# Interface edits in a nanobody designed against a bacterial 3-keto-disaccharide hydrolase domain-containing protein

Target sequence: MEYRFTKEAGNCGILVHASTPRALYAMFPKSMEVQMEHENAGDFWCIQMDITTDNMISRRGPKEEWGVVEGKARRIKNLTEGSEHALGEWNTMVIECFQDKIKVWVNGDFVNYGYNAGETSGQIAIQAEGAEVAFKTLNLTPIFRLSE

Starting nanobody (VHH): DVQLVESGGGLVNPGGSLRLSCAASGRPDRLAVMGWFRQAPGKEREFVVAILSNDRTIDAVSLEGRFTISRDNAKNTVYLQINSLRPEDTAVYYCASNDYYSFLLARNTGFYDYWGQGTLVTVSS

This is the structural model for those sequences.
């Protein structure tokens, strides 16, 4: 997909494997959020489903704080800490979901990879609040393997 | 873990002013939203004001602009300036935070993952 924040930065994300509505904060469905917030594109946010990544202690914090519900450490930081272009410029994000795996690129940079996802199918949703986001392209394409 | 400690409460006369502080420690890089709430005796905790990581602010319209939030990022501290104090402002004031940036959820008590112990403000009648 290709997107930009048109004015100020804000909250936007792609929710993959979405199912049970109002599962978190009476608002977000059960899903894995791939965050688009400026400077944090490609972060995972767990919403009543979990995922495993490499280096989870450094990217999520202490294991005793991990969880997928309100009050728990739900964020798993992306690998590049901001692969986006300057605010207001177009970014390209690719999300690949295959079996239990989710892989994310931003502007050609590999930014996240998780496996053992708690859900392996579901809907795709877009969440946006507090800032205007424009989409130039938003495509869904079948895949038969993850890209390298 | 994030810890929030409020200070600056006390007894004040009507028409006076007070500044409350909320110092954050632990993981201050996880403070995308910082909010102030208050709870008067016998009442539910209510939203006062919040500040987001990009300095955007949200306030309760019913408080008529008497409550102003500000932030000192170098000290990981937010401030609540309360002006023109009235007896109905008597409450325990709580600081709260979440590491998820949300404009819509910032008014809701249930959104906040971390809470301070509160500081009492008493306005004499």
């Amino acid at each position: 997909m290709e997107y930009r924040f048109t004015k100020e930065a804000g909250n936007c994300g792609i929710l993959v494997h979405a199912s049970t509505p109002r599962a978190l904060y009476a608002m977000f469905p059960k899903s894995m959020e791939v965050q688009m917030e400026h400077e944090n594109a490609g972060d995972f946010w767990c919403i009543q489903m979990d995922i495993t990544t490499d280096n989870m202690i450094s990217r999520r914090g202490p294991k005793e704080e991990w969880g997928v519900v309100e009050g728990k450490a739900r964020r798993i930081k992306n690998l590049t800490e901001g692969s986006e272009h300057a605010l207001g410029e177009w970014n390209t994000m690719v999300i690949e979901c295959f079996q239990d795996k989710i892989k994310v690129w931003v502007n050609g940079d590999f930014v996240n990879y998780g496996y053992n996802a708690g859900e392996t199918s579901g809907q795709i949703a877009i969440q946006a609040e507090g800032a205007e986001v424009a989409f130039k392209t938003l495509n869904l394409t079948p895949i038969f393997r993850l890209s390298e | 873990d994030v810890q929030l400690v409020e200070s600056g409460g006390g007894l004040v006369n009507p028409g006076g002013s007070l500044r409350l502080s909320c110092a954050a420690s632990g993981r201050p890089d996880r403070l995308a939203v910082m909010g102030w709430f208050r709870q008067a005796p016998g009442k539910e905790r209510e939203f006062v004001v919040a500040i987001l990581s990009n300095d955007r602010t949200i306030d309760a319209v019913s408080l008529e602009g008497r409550f102003t939030i500000s932030r000192d990022n170098a000290k990981n501290t937010v401030y609540l300036q309360i002006n023109s104090l009235r007896p109905e402002d008597t409450a325990v004031y709580y600081c709260a935070s979440n590491d998820y940036y949300s404009f819509l959820l910032a008014r809701n008590t249930g959104f906040y993952d971390y809470w301070g112990q509160g500081t009492l403000v008493t306005v004499s009648s």

Numbering is sequential along each chain. All structures and binding effects described here were computed, and none was measured.

The site combined strand residues of the target (N11, E33, W45, Q127, E129) with loops bearing E8, Y25, M27 and F28. The nanobody's CDR3 lay across this partly acidic, partly hydrophobic surface, while its CDR2 residue R56 paired with target E8 and its CDR1 residue D29 with target K77. Each design was made from the current lead, initially the starting nanobody, and compared with it.

## Y100R + L104R

Against the current lead, Y100R + L104R was predicted to be far worse. Binder Y100 had hydrogen-bonded to target N11, E33 and Q127 and packed against F28 and W45, while binder L104 had rested on target E129. The variant could not be placed reliably. Lost tyrosine contacts were a plausible cause, although the edits were not separated.

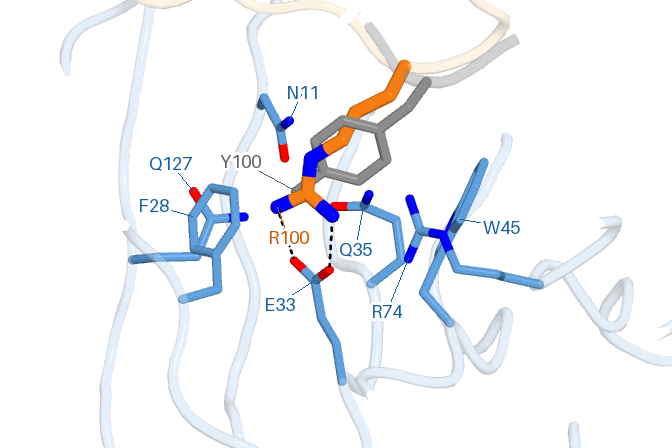
Y100R, with the old side chain in gray, the new in orange, and target residues including N11, E33 and W45 in blue. The close-ups each come from a single predicted structure, whose polar contacts are dashed; some don't hold up in repeat predictions, and the text doesn't count them.

## R30E + L104H

R30E + L104H yielded predicted binding about equal to the current lead's and was not kept. In CDR1, E30 replaced marginal contacts with a salt bridge to target K77. Binder H104 preserved leucine's packing and backbone hydrogen bond with target E129, while binder D99 stopped packing against target W45.

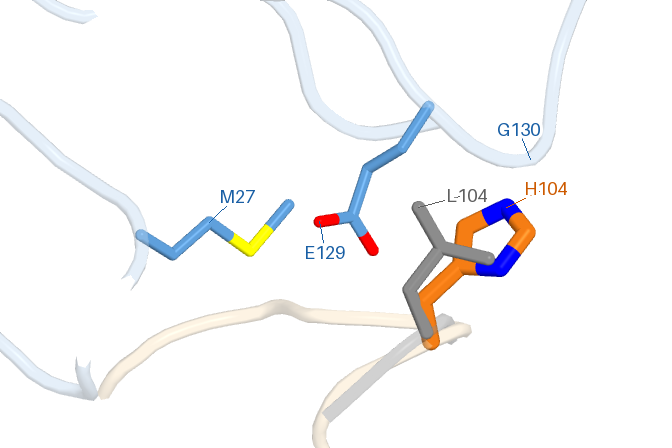
L104H beside target M27, E129 and G130.

## R56K

R56K seemed not to matter for modelled binding and was not adopted. Lysine retained the salt bridge to target E8 and the hydrogen bond to the G130 backbone, but not the packing there. Binder Y101 gained a bond to that same backbone. Either long, positive side chain apparently served.

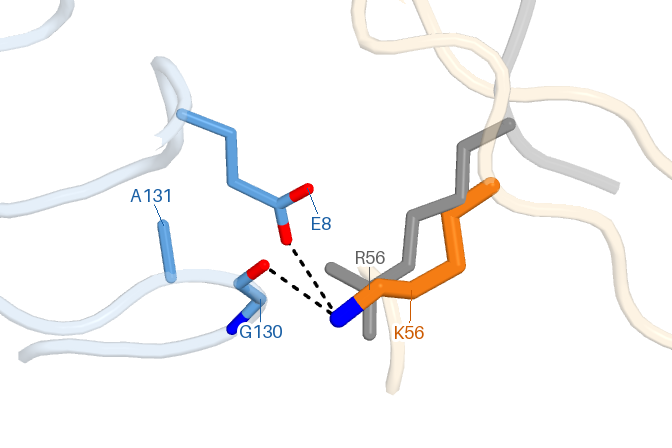
R56K near target E8, G130 and A131.

## Y100K + G110I

Y100K + G110I came out worse than the current lead in the prediction. Lysine formed a salt bridge with target E33 and still met W45, but lost tyrosine's contacts with N11, F28 and Q127. Binder position 110 only grazed target Y25 before and after, and binder D99 lost its packing against target W45. A charge pair probably could not replace the ring and hydroxyl, though G110I may have contributed.

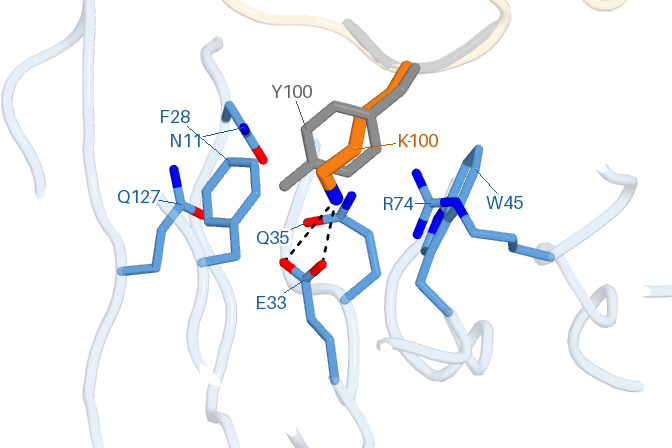
Y100K among target N11, F28, E33 and W45.

## L104Y

Applied to the current lead, L104Y gave roughly equivalent predicted binding and was not retained. Tyrosine still packed against target E129, although the backbone hydrogen bond disappeared. Together with the histidine variant, this suggested some freedom in side-chain shape here.

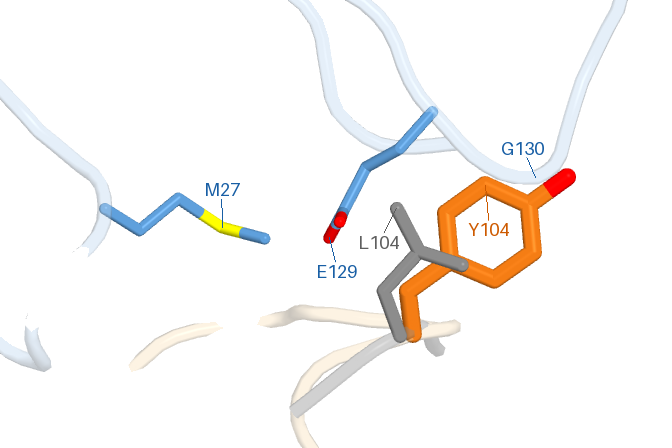
L104Y next to target M27, E129 and G130.

## S102D + D113E

S102D + D113E seemed to hurt computed binding severely. Binder S102 had hydrogen-bonded to target E129, and binder D113 to the backbone of target G71. No dependable pose emerged. Aspartate at 102 would put one carboxylate beside another, a likely source of repulsion, but its effect was not isolated.

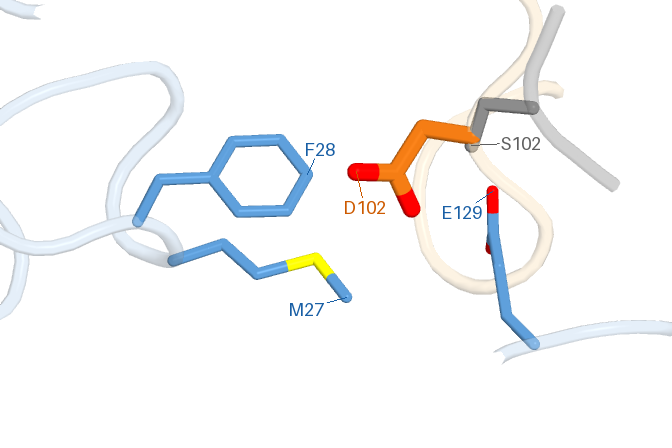
S102D, superimposed on the earlier design's pose, with target M27, F28 and E129.

## N98L + Y101S

Relative to the current lead, N98L + Y101S was predicted to be better, and both edits were carried forward. Binder position 98 remained at the fringe of target Y25. Serine gave up tyrosine's packing against target G10 and N11 and the backbone bond to N11, while binder R30 gained a hydrogen bond to the target G71 backbone. These contacts did not readily explain the improvement, and neither edit could be credited alone.

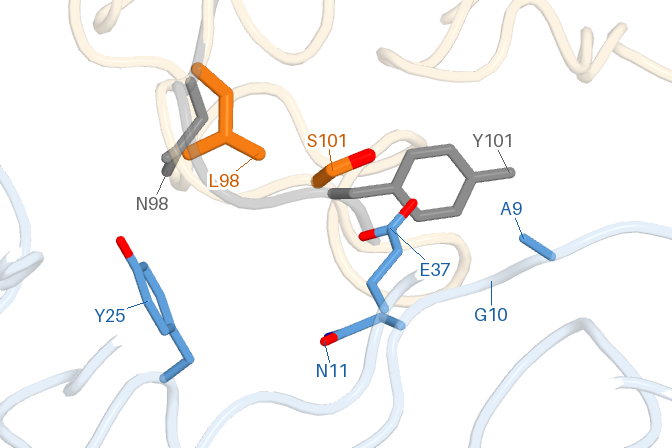
N98L + Y101S with target G10, N11, Y25 and E37.

## S102Y

S102Y yielded a much looser predicted binder. Serine had hydrogen-bonded to target E129, whereas the tyrosine variant had no reliable placement. Both residues carry a hydroxyl, so the ring was probably too bulky or held that group too far out.

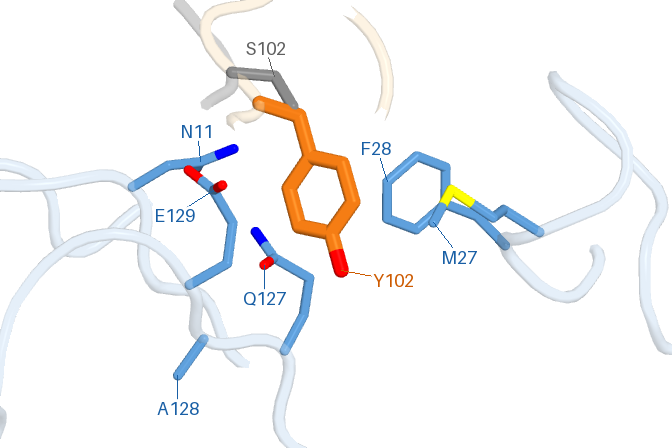
S102Y amid target M27, F28, Q127 and E129.

## D113M

D113M appeared to weaken modelled binding. Binder D113 by now only brushed target G71, and methionine packed against it. However, CDR1 lost both the D29 salt bridge to target K77 and the R30 bond to target G71, which may have outweighed the added packing.

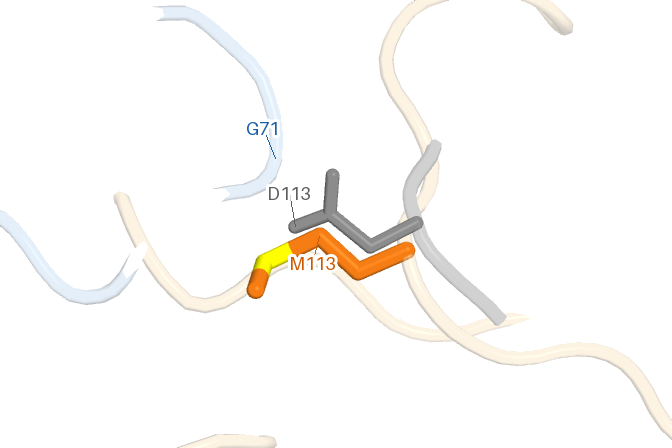
D113M beside target G71.

## R56S + D99F

The prediction placed R56S + D99F far below the current lead. Serine lost arginine's hold on target E8 and G130. Phenylalanine turned glancing contacts into packing against target W45, K72 and A73, and binder S53 gained a hydrogen bond to target E37, but CDR1 again lost its links to target K77 and G71. The new hydrophobic contact apparently did not compensate for the missing polar ones.

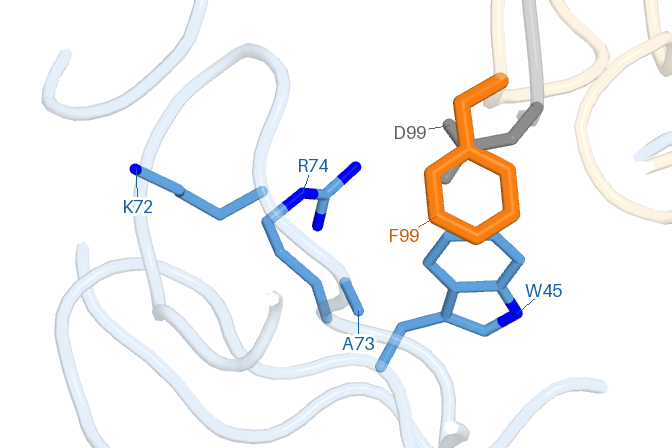
D99F with target W45, K72, A73 and R74.

## S53D + F103N

S53D + F103N produced a nanobody expected to bind far more weakly. In CDR2, D53 brought a negative charge close to target E37, which serine had scarcely contacted. Binder N103 kept the backbone bond to target E129 but lost phenylalanine's packing against G130. Binder D29 and N54 also lost their links to target K77 and A9, respectively. Both repulsion and lost packing could have contributed.

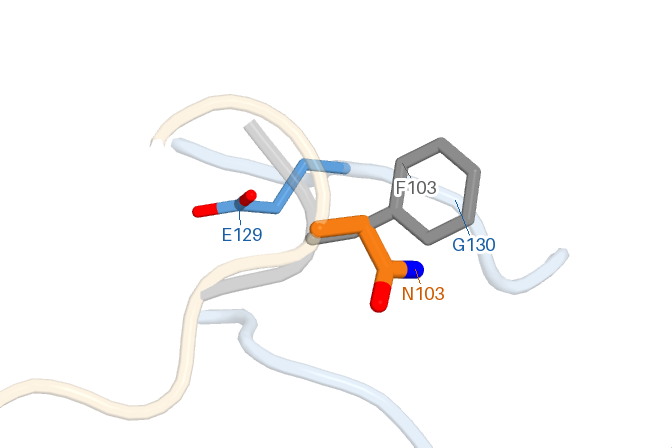
F103N beside target E129 and G130.

## D29Q + R56Y

D29Q + R56Y seemed very damaging to predicted binding. The edits removed the charges that had paired with target K77 and E8, and the resulting complex was too uncertain to interpret. Losing both salt bridges was a reasonable explanation, with each one's share unknown.

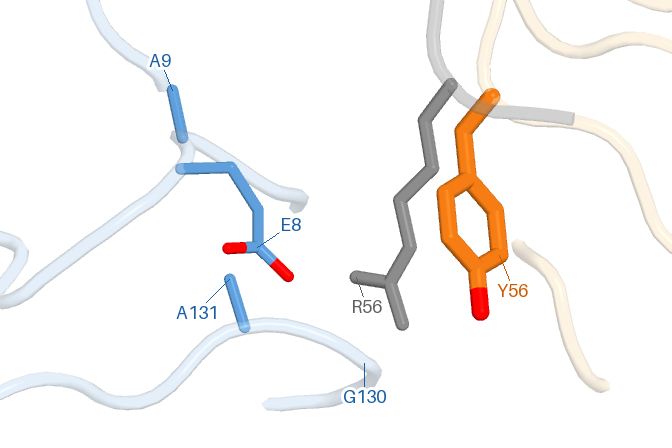
R56Y near target E8, A9 and G130.

## L98F + L105I

Compared with the current lead, L98F + L105I was computed to be worse. Phenylalanine at 98, like leucine, hardly reached target Y25. Isoleucine at 105 kept packing against target Y25 and M27 but lost F28, and binder D29 lost its bridge to target K77. Branching nearer the backbone may have suited this hydrophobic patch less well, although neither edit was tested alone.

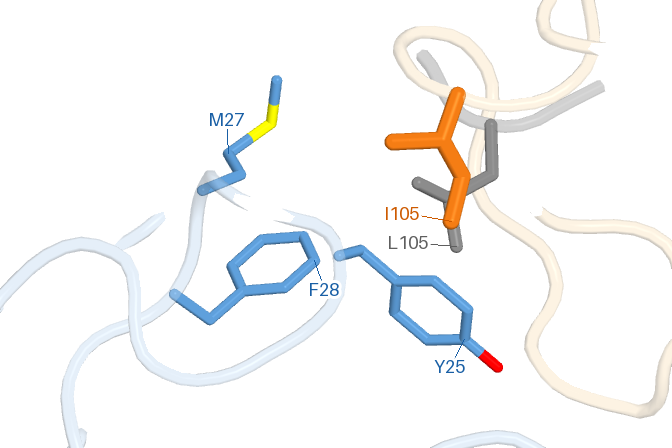
L105I against target Y25, M27 and F28.

## Y100N

Y100N gave a far weaker binder in the model. Tyrosine had hydrogen-bonded to target N11 and E33 and packed against N11, F28 and W45, whereas the variant found no trustworthy pose. This single edit, consistent with the arginine and lysine designs, suggested that polarity was insufficient without tyrosine's reach and aromatic surface.

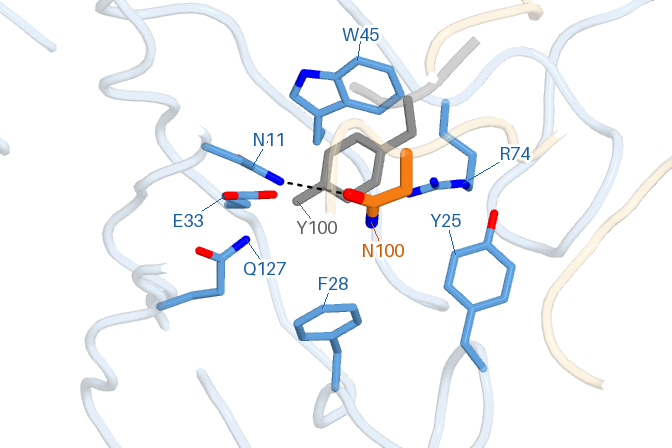
Y100N among target N11, F28, E33 and W45.

## S101I

S101I seemed to help predicted binding and became part of the current lead. Where serine had only skimmed target N11 and E37, isoleucine packed against both and restored the backbone bond to N11. Binder R30 and R56 gained hydrogen bonds to the backbones of target K72 and A9, respectively, though R56 stopped packing against target G130. A medium-sized hydrophobic side chain may have filled space left by serine without tyrosine's bulk.

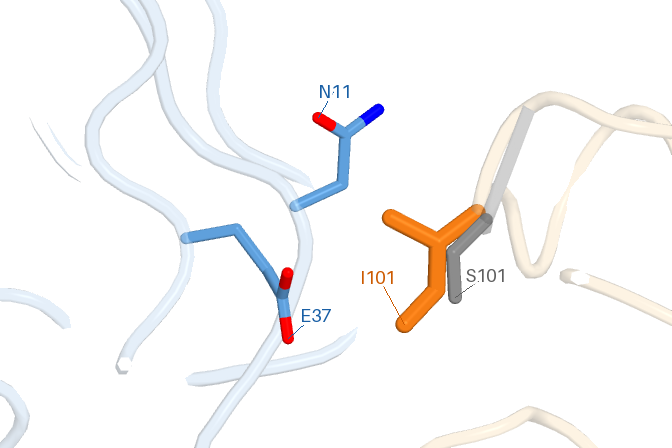
S101I beside target N11 and E37.

## R56I + L98D

Set against the current lead, R56I + L98D was predicted to be far worse. Binder R56 had paired with target E8 and bonded to the A9 and G130 backbones, which an isoleucine side chain cannot do. L98D added a charge where leucine had lightly touched target Y25. Without a reliable pose, the cause remained uncertain.

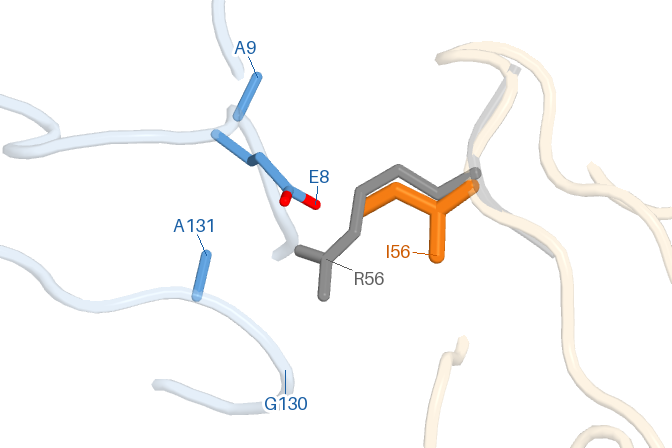
R56I, superimposed on the earlier design's pose, with target E8, A9 and G130.

## F103R

F103R yielded much looser predicted binding. Arginine kept the backbone bond to target E129 and the packing against G130, and added a salt bridge to E8 and a bond to the G130 backbone. Meanwhile, binder R56 lost its own bond to target G130, and binder N54 switched from target A9 to E37. The new arginine may have competed with CDR2, but the contacts did not account for so large a decline.

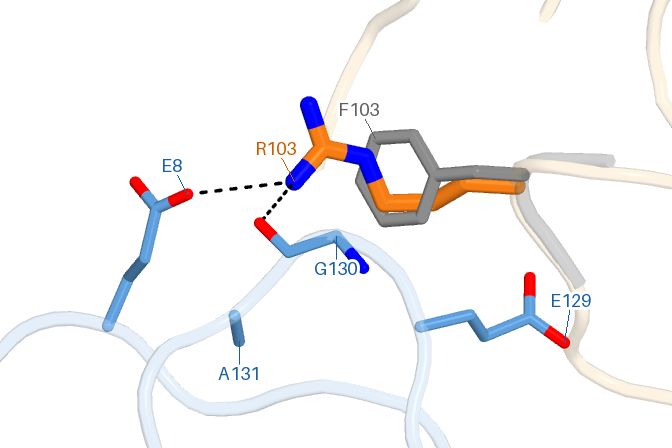
F103R near target E8, E129 and G130.

## Final design: N98L + Y101I

The best design differed from the start by N98L + Y101I, with position 101 reached by way of serine. It was predicted to bind better than the starting nanobody, and its interface was modelled with moderate confidence.

Final sequence: DVQLVESGGGLVNPGGSLRLSCAASGRPDRLAVMGWFRQAPGKEREFVVAILSNDRTIDAVSLEGRFTISRDNAKNTVYLQINSLRPEDTAVYYCASLDYISFLLARNTGFYDYWGQGTLVTVSS

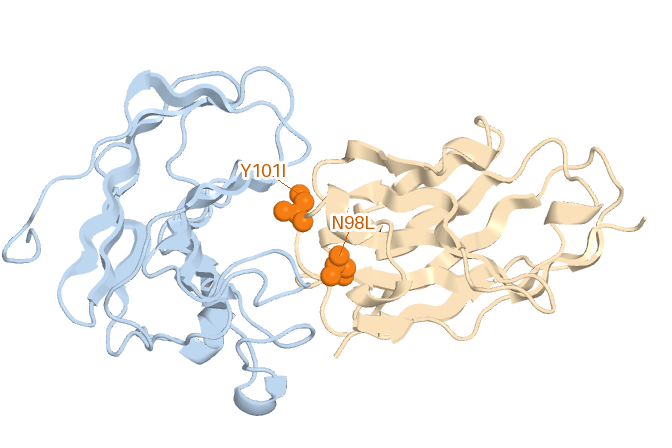
The final complex, with the target in pale blue, the nanobody in pale orange, and its L98 and I101 side chains as orange spheres.

The predictions favored an interface built on CDR3: tyrosine at 100 to combine hydrogen bonding with aromatic packing, isoleucine at 101 against target N11 and E37, and a small hydrogen-bonding serine at 102 facing target E129. Phenylalanine at 103 was also preferred, as were leucines at 98 and 105, though the leucine evidence came only from paired edits. Binder position 104 accepted leucine, histidine or tyrosine.

Around this core, the predictions favored arginine or lysine at binder position 56 for target E8, and an intact salt bridge from binder D29 to target K77, although neither charge was removed in isolation. They argued against replacing Y100, enlarging S102, or placing arginine at 103 or methionine at 113 in the binder, and more tentatively against acidic side chains beside target E37 or E129. Added contacts were generally not worth the loss of established polar interactions.